Biochemist: The target is a monooxygenase component from Pseudomonadota: MSSVPSPSFDAPYFRHALGRFATGVTVVSMAMPDGTPIGVTVSSFNSVSLDPPLVLWSLAQKSSSLELFRACERYVVNVLSAGQIALARRFATGITTERFKGLPMTHAPDGTPMLTGCAAWFECGNRAQYAEGDHLIMVGRVLHCGHTDAAPLVFHAGGFDLTPAAQRQD

The starting minibinder is: NWIDSLSPEEKEEAVAYYYPLMLEKVKEQNAEIELSKEDFEDFFLSFDGFDPDNPASLENLYIYILIMMQ

In silico complex, binder last:
């Protein structure tokens, strides 16, 4: 019996391997101290625990939003729906404080800014952060959450079209 | 898969064609990434389902690169 090969690898090879894992796409949103809503697109969201209810995500240490998310009291993880691919781009580009300008938005029960039309959302207390390599792991304590029947946006190396087809109206 | 059907020369030509278009998107949208030709080539040649006749393919590759380079 032979083992699978595992030679040394570089960052492009590692990124390719990571890209074979299909994920959802999220925008993590918060209010700045002056009330300005901001958000950032990530694909690193995952569950941690049911009791207590915990989730995680990670943010690059080079992100222009890093210190804002490190220090904030609360944020919302917005799980994008299949129709929201343009929001994934919007919250990965441009000037951080302008990303919400002109967008429909609402607020979670504790007042944290959030997007509308998503497949699910999680309003979190900012429970813990762990620096690991070139990212900060963010652990959130879920205070409120919700979900809809909207099909989620799926992300992988082949693009965004492995989402189950939208349910037909019959 | 169109990319897998290309000869090595055709792959080089495709990279040379699409890389400047991708850099233009990065600059135009003020994306917080630095995309070398070598990194782009790796993303492009490994991207599933790229269709040169579908205008959405380049946009989808761009979004994939944005997320993967965060």
């Amino acid at each position: 019996m032979s083992s699978v090969p595992s030679p040394s690898f570089d960052a492009p090879y590692f990124r390719h391997a990571l890209g074979r894992f299909a994920t959802g796409v999220t925008v993590v949103s918060m209010a700045m101290p002056d009330g300005t809503p901001i958000g950032v697109t990530v694909s690193s969201f995952n569950s941690v625990s049911l009791d207590p209810p915990l989730v995680l995500w990670s943010l690059a240490q080079k992100s222009s939003s890093l210190e804002l998310f490190r220090a904030c009291e609360r944020y919302v993880v917005n799980v994008l729906s299949a129709g929201q691919i343009a929001l994934a781009r919007r919250f990965a580009t441009g000037i951080t404080t302008e990303r919400f300008k002109g967008l429909p938005m609402t607020h979670a029960p504790d007042g944290t800014p959030m997007l509308t039309g998503c497949a699910a959302w999680f309003e979190c207390g900012n429970r813990a952060q762990y620096a690991e390599g070139d990212h900060l792991i963010m652990v959130g304590r879920v205070l409120h959450c919700g979900h809809t029947d909207a099909a989620p946006l799926v992300f992988h190396a082949g693009g965004f079209d492995l989402t189950p087809a939208a349910q037909r109206q019959d | 898969n169109w990319i897998d059907s290309l000869s090595p020369e055709e792959k080089e030509e495709a990279v040379a064609y699409y890389y400047p278009l991708m850099l233009e998107k990065v600059k135009e949208q003020n994306a917080e990434i630095e995309l070398s030709k070598e990194d782009f080539e790796d993303f492009f040649l490994s991207f599933d389902g790229f269709d040169p006749d579908n205008p959405a393919s380049l946009e989808n590759l761009y979004i994939y690169i944005l997320i993967m380079m965060q």

Structural biologist: All structures and outcomes here are a model's predictions, untested by experiment.

Biochemist: What does the first round, S46T+D48A+Y62R, do?

Structural biologist: Binder S46 touches target H16, Y62 touches target R89, and loop residue D48 forms a salt bridge with target R20. The variant ranks far lower, with no reliable placement. Losing the salt bridge may contribute, but the substitutions aren't separated.

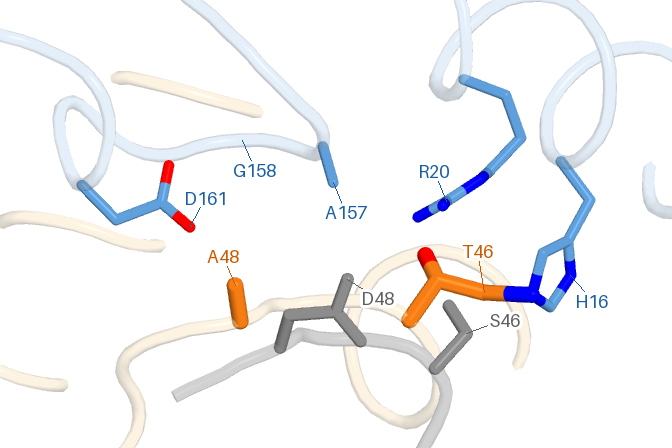
D48A and S46T near target H16 and R20, with old side chains gray, new ones orange and target residues blue. The close-ups each come from a single predicted structure, whose polar contacts are dashed; a bond that most other predictions lack is treated as absent in the text.

Biochemist: What about A31L+N60S+Y62F?

Structural biologist: Loop residue A31 grazes target T93, while N60 and Y62, in the binder's third helix, meet target F160 and R89. This design is less likely to bind, by the model. Its placement is too uncertain to explain why.

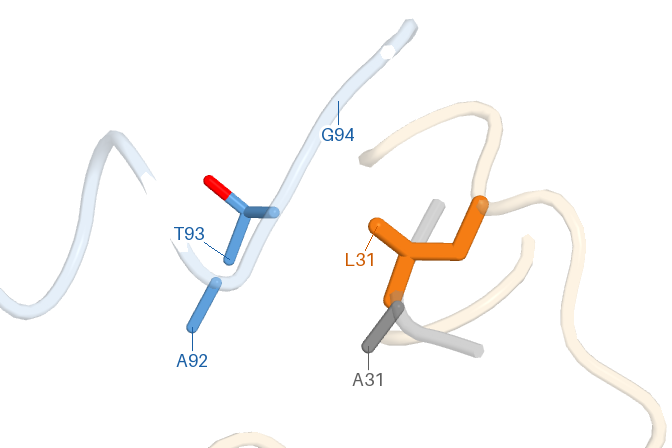
A31L beside target A92, T93 and G94.

Biochemist: And N1D+D48E+M68E?

Structural biologist: Binder N1 has no lasting contact, D48 pairs with target R20, and M68 rests on target R15 and F155. The ranking is about unchanged. E48 still reaches R20 and E68 pairs with R15, but the binder shifts, losing its D39 bridge to R15 and its Q29 backbone bond to target G94. Gains and losses may cancel.

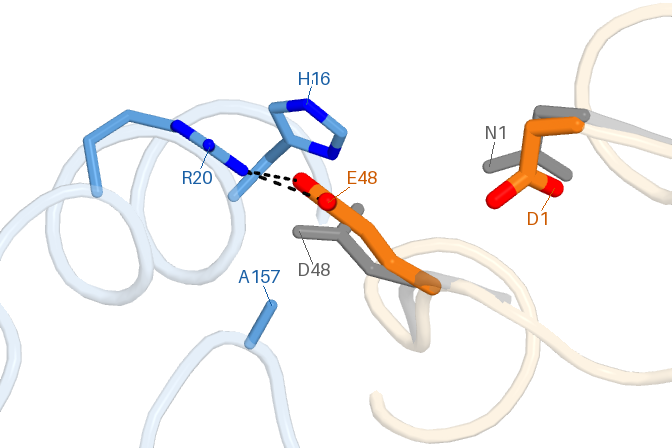
D48E and N1D, with the old binder overlaid on the new pose and target H16, R20 and A157 drawn.

Biochemist: How does N60M fare alone?

Structural biologist: Binder N60 lies against target F160. Predicted binding stays about level, so the start remains the incumbent. Methionine also reaches target I85, but that extra nonpolar contact apparently adds little.

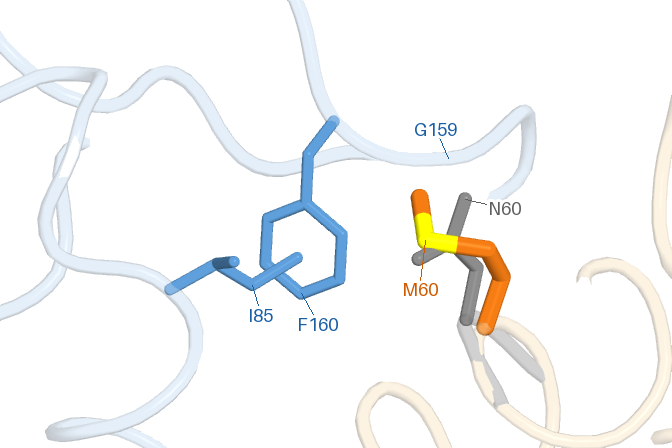
N60M near target I85 and F160.

Biochemist: What happens with S46Y+Y62W?

Structural biologist: S46, in the binder's second helix, touches target H16, and Y62 touches target R89. The pair is predicted to strengthen binding and becomes the incumbent. Y46 lies against H16, while W62 only brushes target R89 and T93. Larger rings may cover more surface, though the contacts offer no clear explanation.

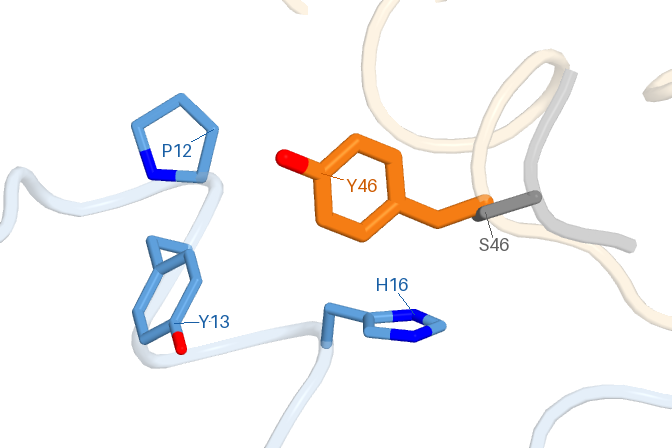
S46Y beside target P12, Y13 and H16.

Biochemist: And D42I+Y46S+D48E on that background?

Structural biologist: Binder D42 touches target P12 and pairs with R15. Y46 meets target H16, and D48 bonds to target R20 and, backbone to backbone, A157. The variant ranks lower. I42 and S46 both contact P12 and R15, and E48 keeps R20, but the R15 bridge and the A157 backbone bond disappear. Either loss might matter.

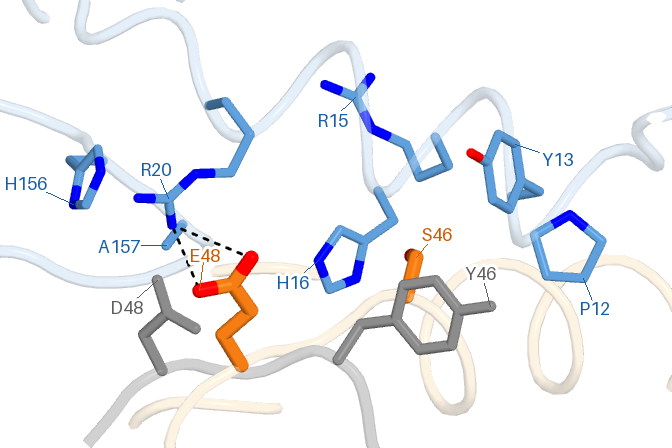
D48E and Y46S near target P12, H16, R20 and A157.

Biochemist: What comes of D48T+I63Q+Y64D?

Structural biologist: Binder D48 pairs with target R20, I63 touches target R89 and F160, and Y64 covers target F155, H156 and A157. The design is far less likely to bind, by the model, and has no dependable pose. Removing a salt bridge while putting polar groups against aromatic surface is a plausible cause.

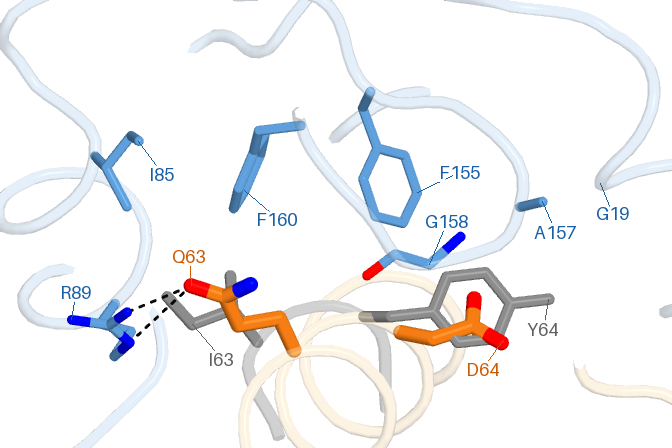
Y64D and I63Q near target R89, F155 and F160.

Biochemist: How about N30K+E41R+I63Y?

Structural biologist: Binder loop residue N30 shares a backbone hydrogen bond with target G94, E41 has no stable partner, and I63 meets target R89 and F160. The modelled interface improves, and all three carry forward. K30 and nearby E32 now lean on target I95, and Y63 on R89. Lysine's long stem suits isoleucine, and aromatic rings suit arginine, so either could help.

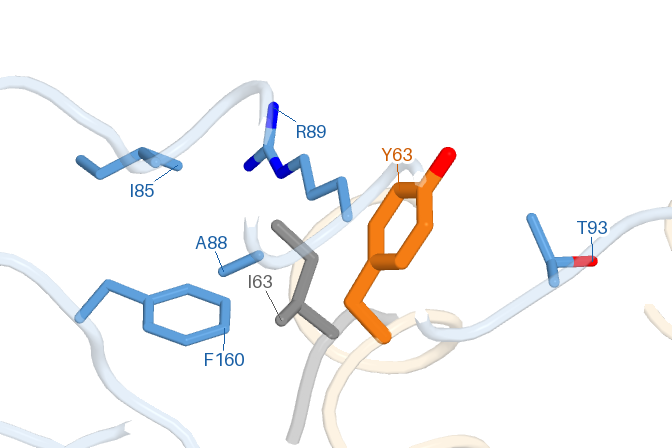
I63Y among target R89, T93 and F160.

Biochemist: What does A31Q do in that loop?

Structural biologist: Binder A31 only skims target T93 and G94. The substitution is predicted to weaken binding greatly. Glutamine touches T93 and bonds to the G94 backbone, but binder Q29 and E32 lose hydrogen bonds to target T93 and T96. The larger residue seems to gain contacts at its neighbours' expense.

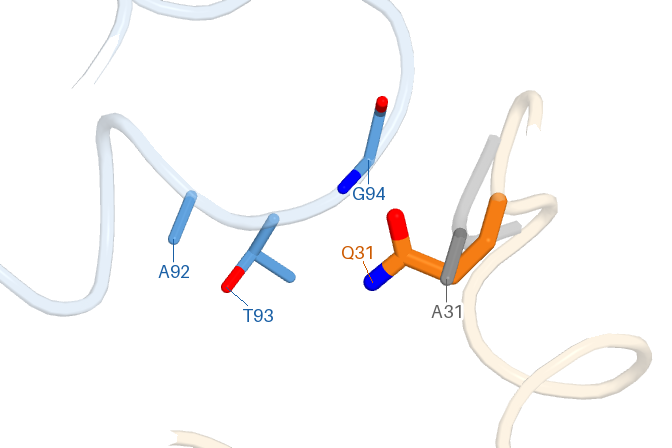
A31Q beside target T93 and G94.

Biochemist: And D42I+Y46S+L66A?

Structural biologist: Binder D42 touches target P12, Y46 spans target P12, Y13 and H16, and L66 meets target A92 and T93. This variant is predicted to bind more tightly and becomes the incumbent. I42 covers target A11, P12 and R15, the S46 backbone bonds to H16, and A66 keeps A92. Binder W62 settles onto T93, and D39 pairs with target K62.

Alanine may let the third helix seat better. Still, D42I+Y46S ranked lower alongside D48E on a different background, so L66A isn't isolated.

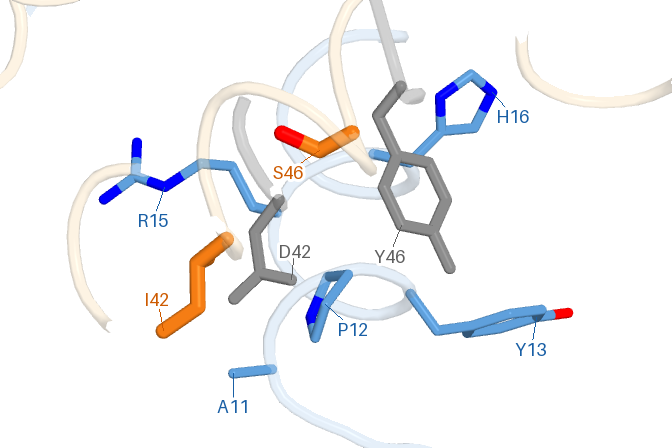
Y46S and D42I near target A11, P12, R15 and H16.

Biochemist: Where does R41L+F47Y+Y63E land?

Structural biologist: Binder R41 grazes target P12, F47 touches target G158, and Y63 lies on target R89 and T93. It ranks far lower. L41 has no lasting contact, Y47 keeps G158, and E63 forms a salt bridge with R89 but leaves T93. A charge pair may be a poor replacement for the ring, though the other substitutions could contribute.

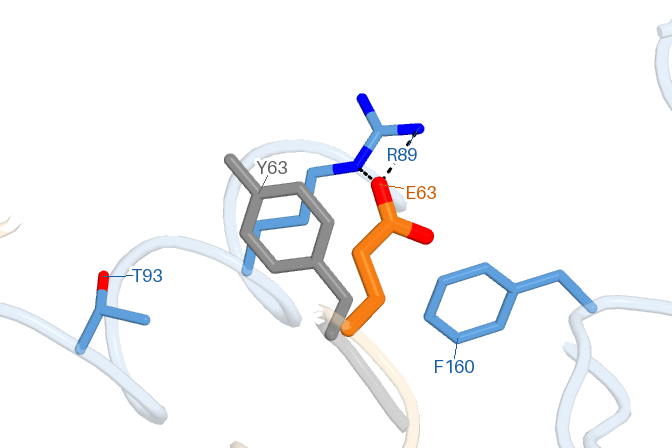
Y63E near target R89, T93 and F160.

Biochemist: What about Q70D, at the binder's C-terminus?

Structural biologist: Q70 touches target T41 and hydrogen-bonds to the backbones of target A60 and A92. The variant is predicted to bind more weakly. D70 keeps the A60 bond and finds target V40 and S63, but loses T41 and A92. Aspartate is shorter and lacks glutamine's hydrogen-donating amide, which probably matters here.

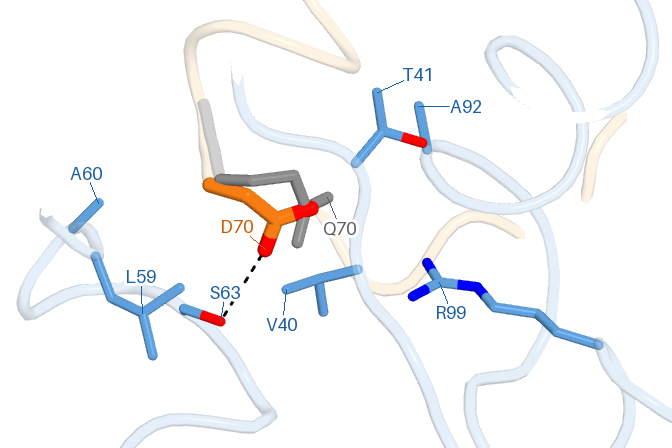
Q70D among target V40, T41, A60, S63 and A92.

Biochemist: And D39E+F43L+Q70I?

Structural biologist: Binder D39 pairs with target K62, F43 rests on target R15, and Q70 bonds to target A60 and A92. The modelled interface deteriorates. E39 and L43 keep those partners, while I70 touches target V40 and A92 without hydrogen bonds. That again suggests polar bonding matters at the terminus.

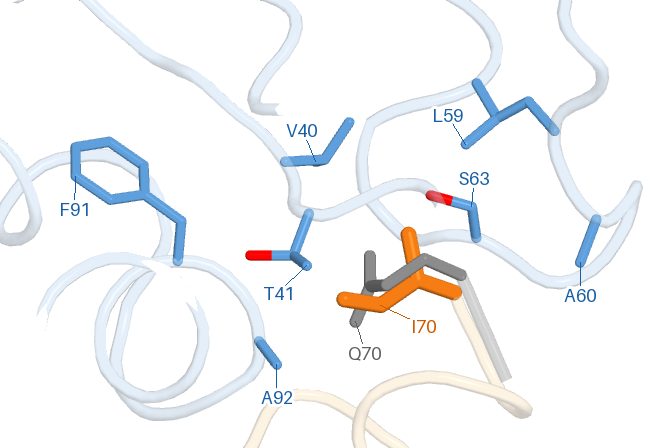
Q70I near target V40, A60 and A92.

Biochemist: How does W62M+M68Q compare?

Structural biologist: Binder W62 sits against target T93, and M68 against target F155. It ranks lower. M62 retains T93, while Q68 trades F155 for a hydrogen bond to target R15, and binder Q70 loses its bond to target A92. Reduced nonpolar packing may be the cost.

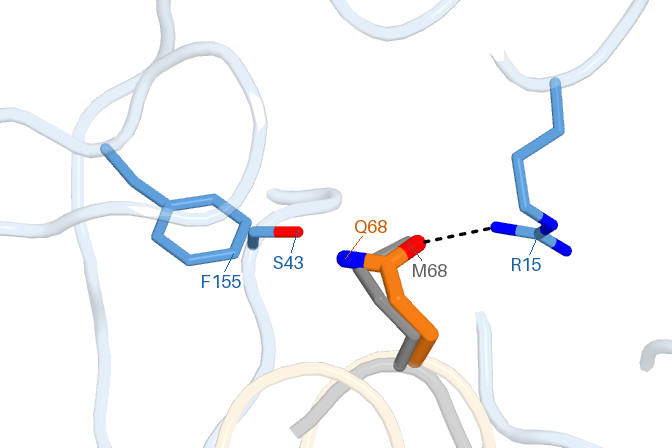
M68Q near target R15 and F155.

Biochemist: What does reversing a charge with K30E do?

Structural biologist: Binder K30 leans on target I95. Predicted binding is essentially unchanged, so lysine stays. Glutamate touches I95 too, suggesting that the side chain's stem matters more than its charge.

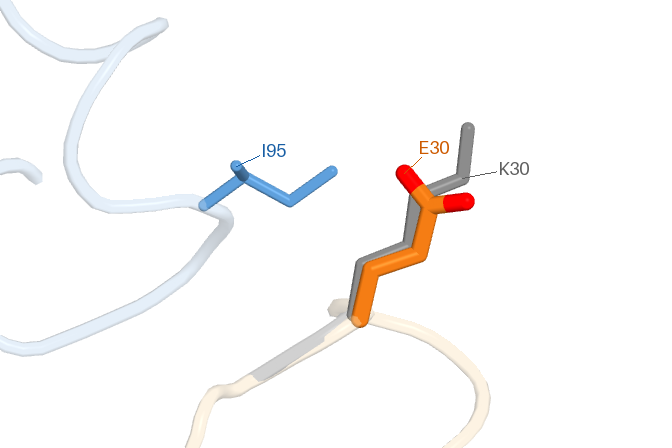
K30E beside target I95.

Biochemist: And E32P, in the same loop?

Structural biologist: Binder E32 hydrogen-bonds to target S64 and T96 and lies along I95. Proline is predicted to weaken binding. It only touches S64, presumably because it has neither the reach nor the carboxylate for those bonds.

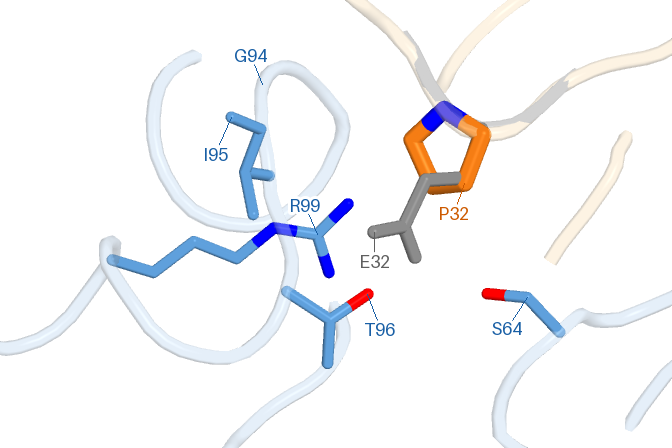
E32P near target S64, I95 and T96.

Biochemist: What happens with W62Y+Q70F?

Structural biologist: Binder W62 contacts target T93, and Q70 engages target T41, A60 and A92. The modelled interface deteriorates sharply. Y62 gains a hydrogen bond to T93, but F70 rests on target V40 and S63 without glutamine's bonds, and binder Q29, K30 and E32 lose contacts along target G94 to T96. A bulky terminal ring may disturb that neighbouring patch.

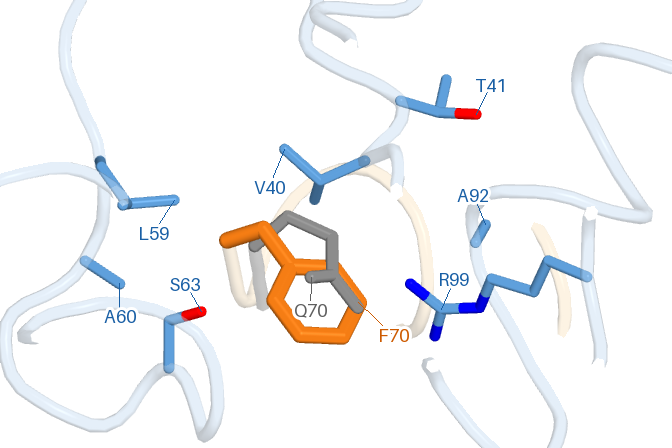
Q70F among target V40, A60, S63 and A92.

Biochemist: How about E32D+D39G?

Structural biologist: Binder E32 spans target S64, I95 and T96, and D39 pairs with target K62. This design is predicted to bind more weakly. D32 holds only S64, and G39 has no steady partner. Shorter reach, the missing salt bridge and glycine's flexibility in a helix could each contribute.

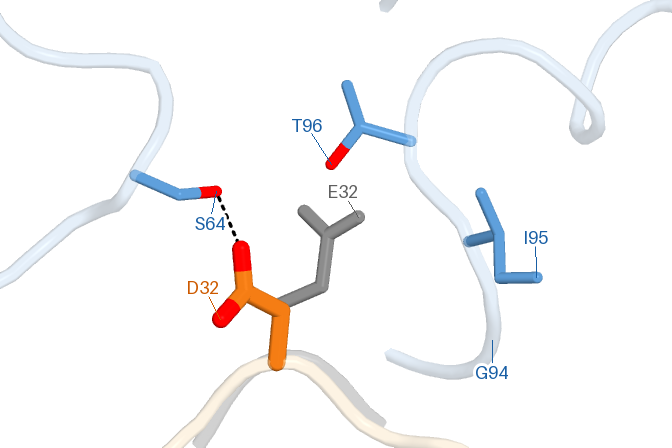
E32D near target S64, I95 and T96.

Biochemist: And F47L?

Structural biologist: F47, in the loop after the binder's second helix, touches target G158. The variant ranks higher and becomes the incumbent. Leucine itself only brushes the target, but binder D48 now meets target H16, N60 bonds to target R89, and M68 reaches target R15. The smaller side chain may let these residues settle closer.

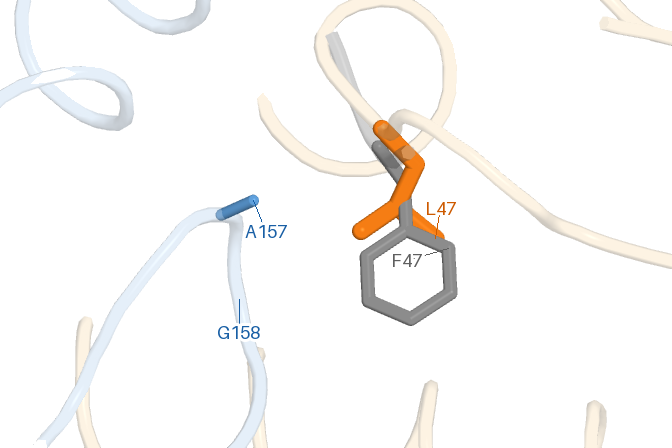
F47L beside target A157 and G158.

Biochemist: Which design ranks highest overall?

Structural biologist: That incumbent, which differs from the start by N30K+E41R+D42I+F47L+Y62W+I63Y+L66A. It ranks far higher than the start, and its interface is confidently predicted: NWIDSLSPEEKEEAVAYYYPLMLEKVKEQKAEIELSKEDFRIFFLSLDGFDPDNPASLENLWYYIAIMMQ

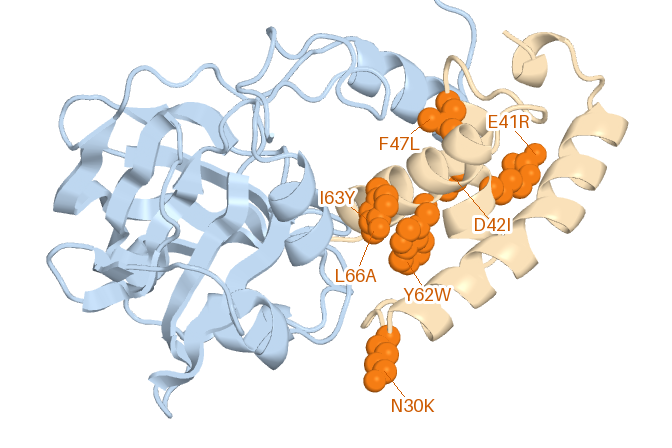
The final complex, with the target pale blue, the binder pale orange and side chains that differ from the start as orange spheres.

Biochemist: So what does this target want from a binder?

Structural biologist: Along target G94 to T96, the predictions favor a backbone bond from binder Q29, a long side chain of either charge at 30, a small alanine at 31, and glutamate at 32 reaching target S64 and T96. In the second helix, the favored design pairs D39 with target K62 and sets I42, F43 and S46 against the target's P12, R15 and H16 patch. It follows these with leucine at 47 and aspartate at 48, facing target R20.

In the third helix, the predictions favor aromatic W62 and Y63 by target T93 and R89, a small A66 against target A92, and hydrophobic packing from Y64, I67 and M68 around target F155. Glutamine at 70 supplies hydrogen bonds to the target backbone.

They disfavor bulk at binder position 31, shorter residues at 32, and acidic or hydrophobic replacements at 70. Less certainly, since those substitutions come in groups, they disfavor losing the acid at 48 or the rings at 63 and 64.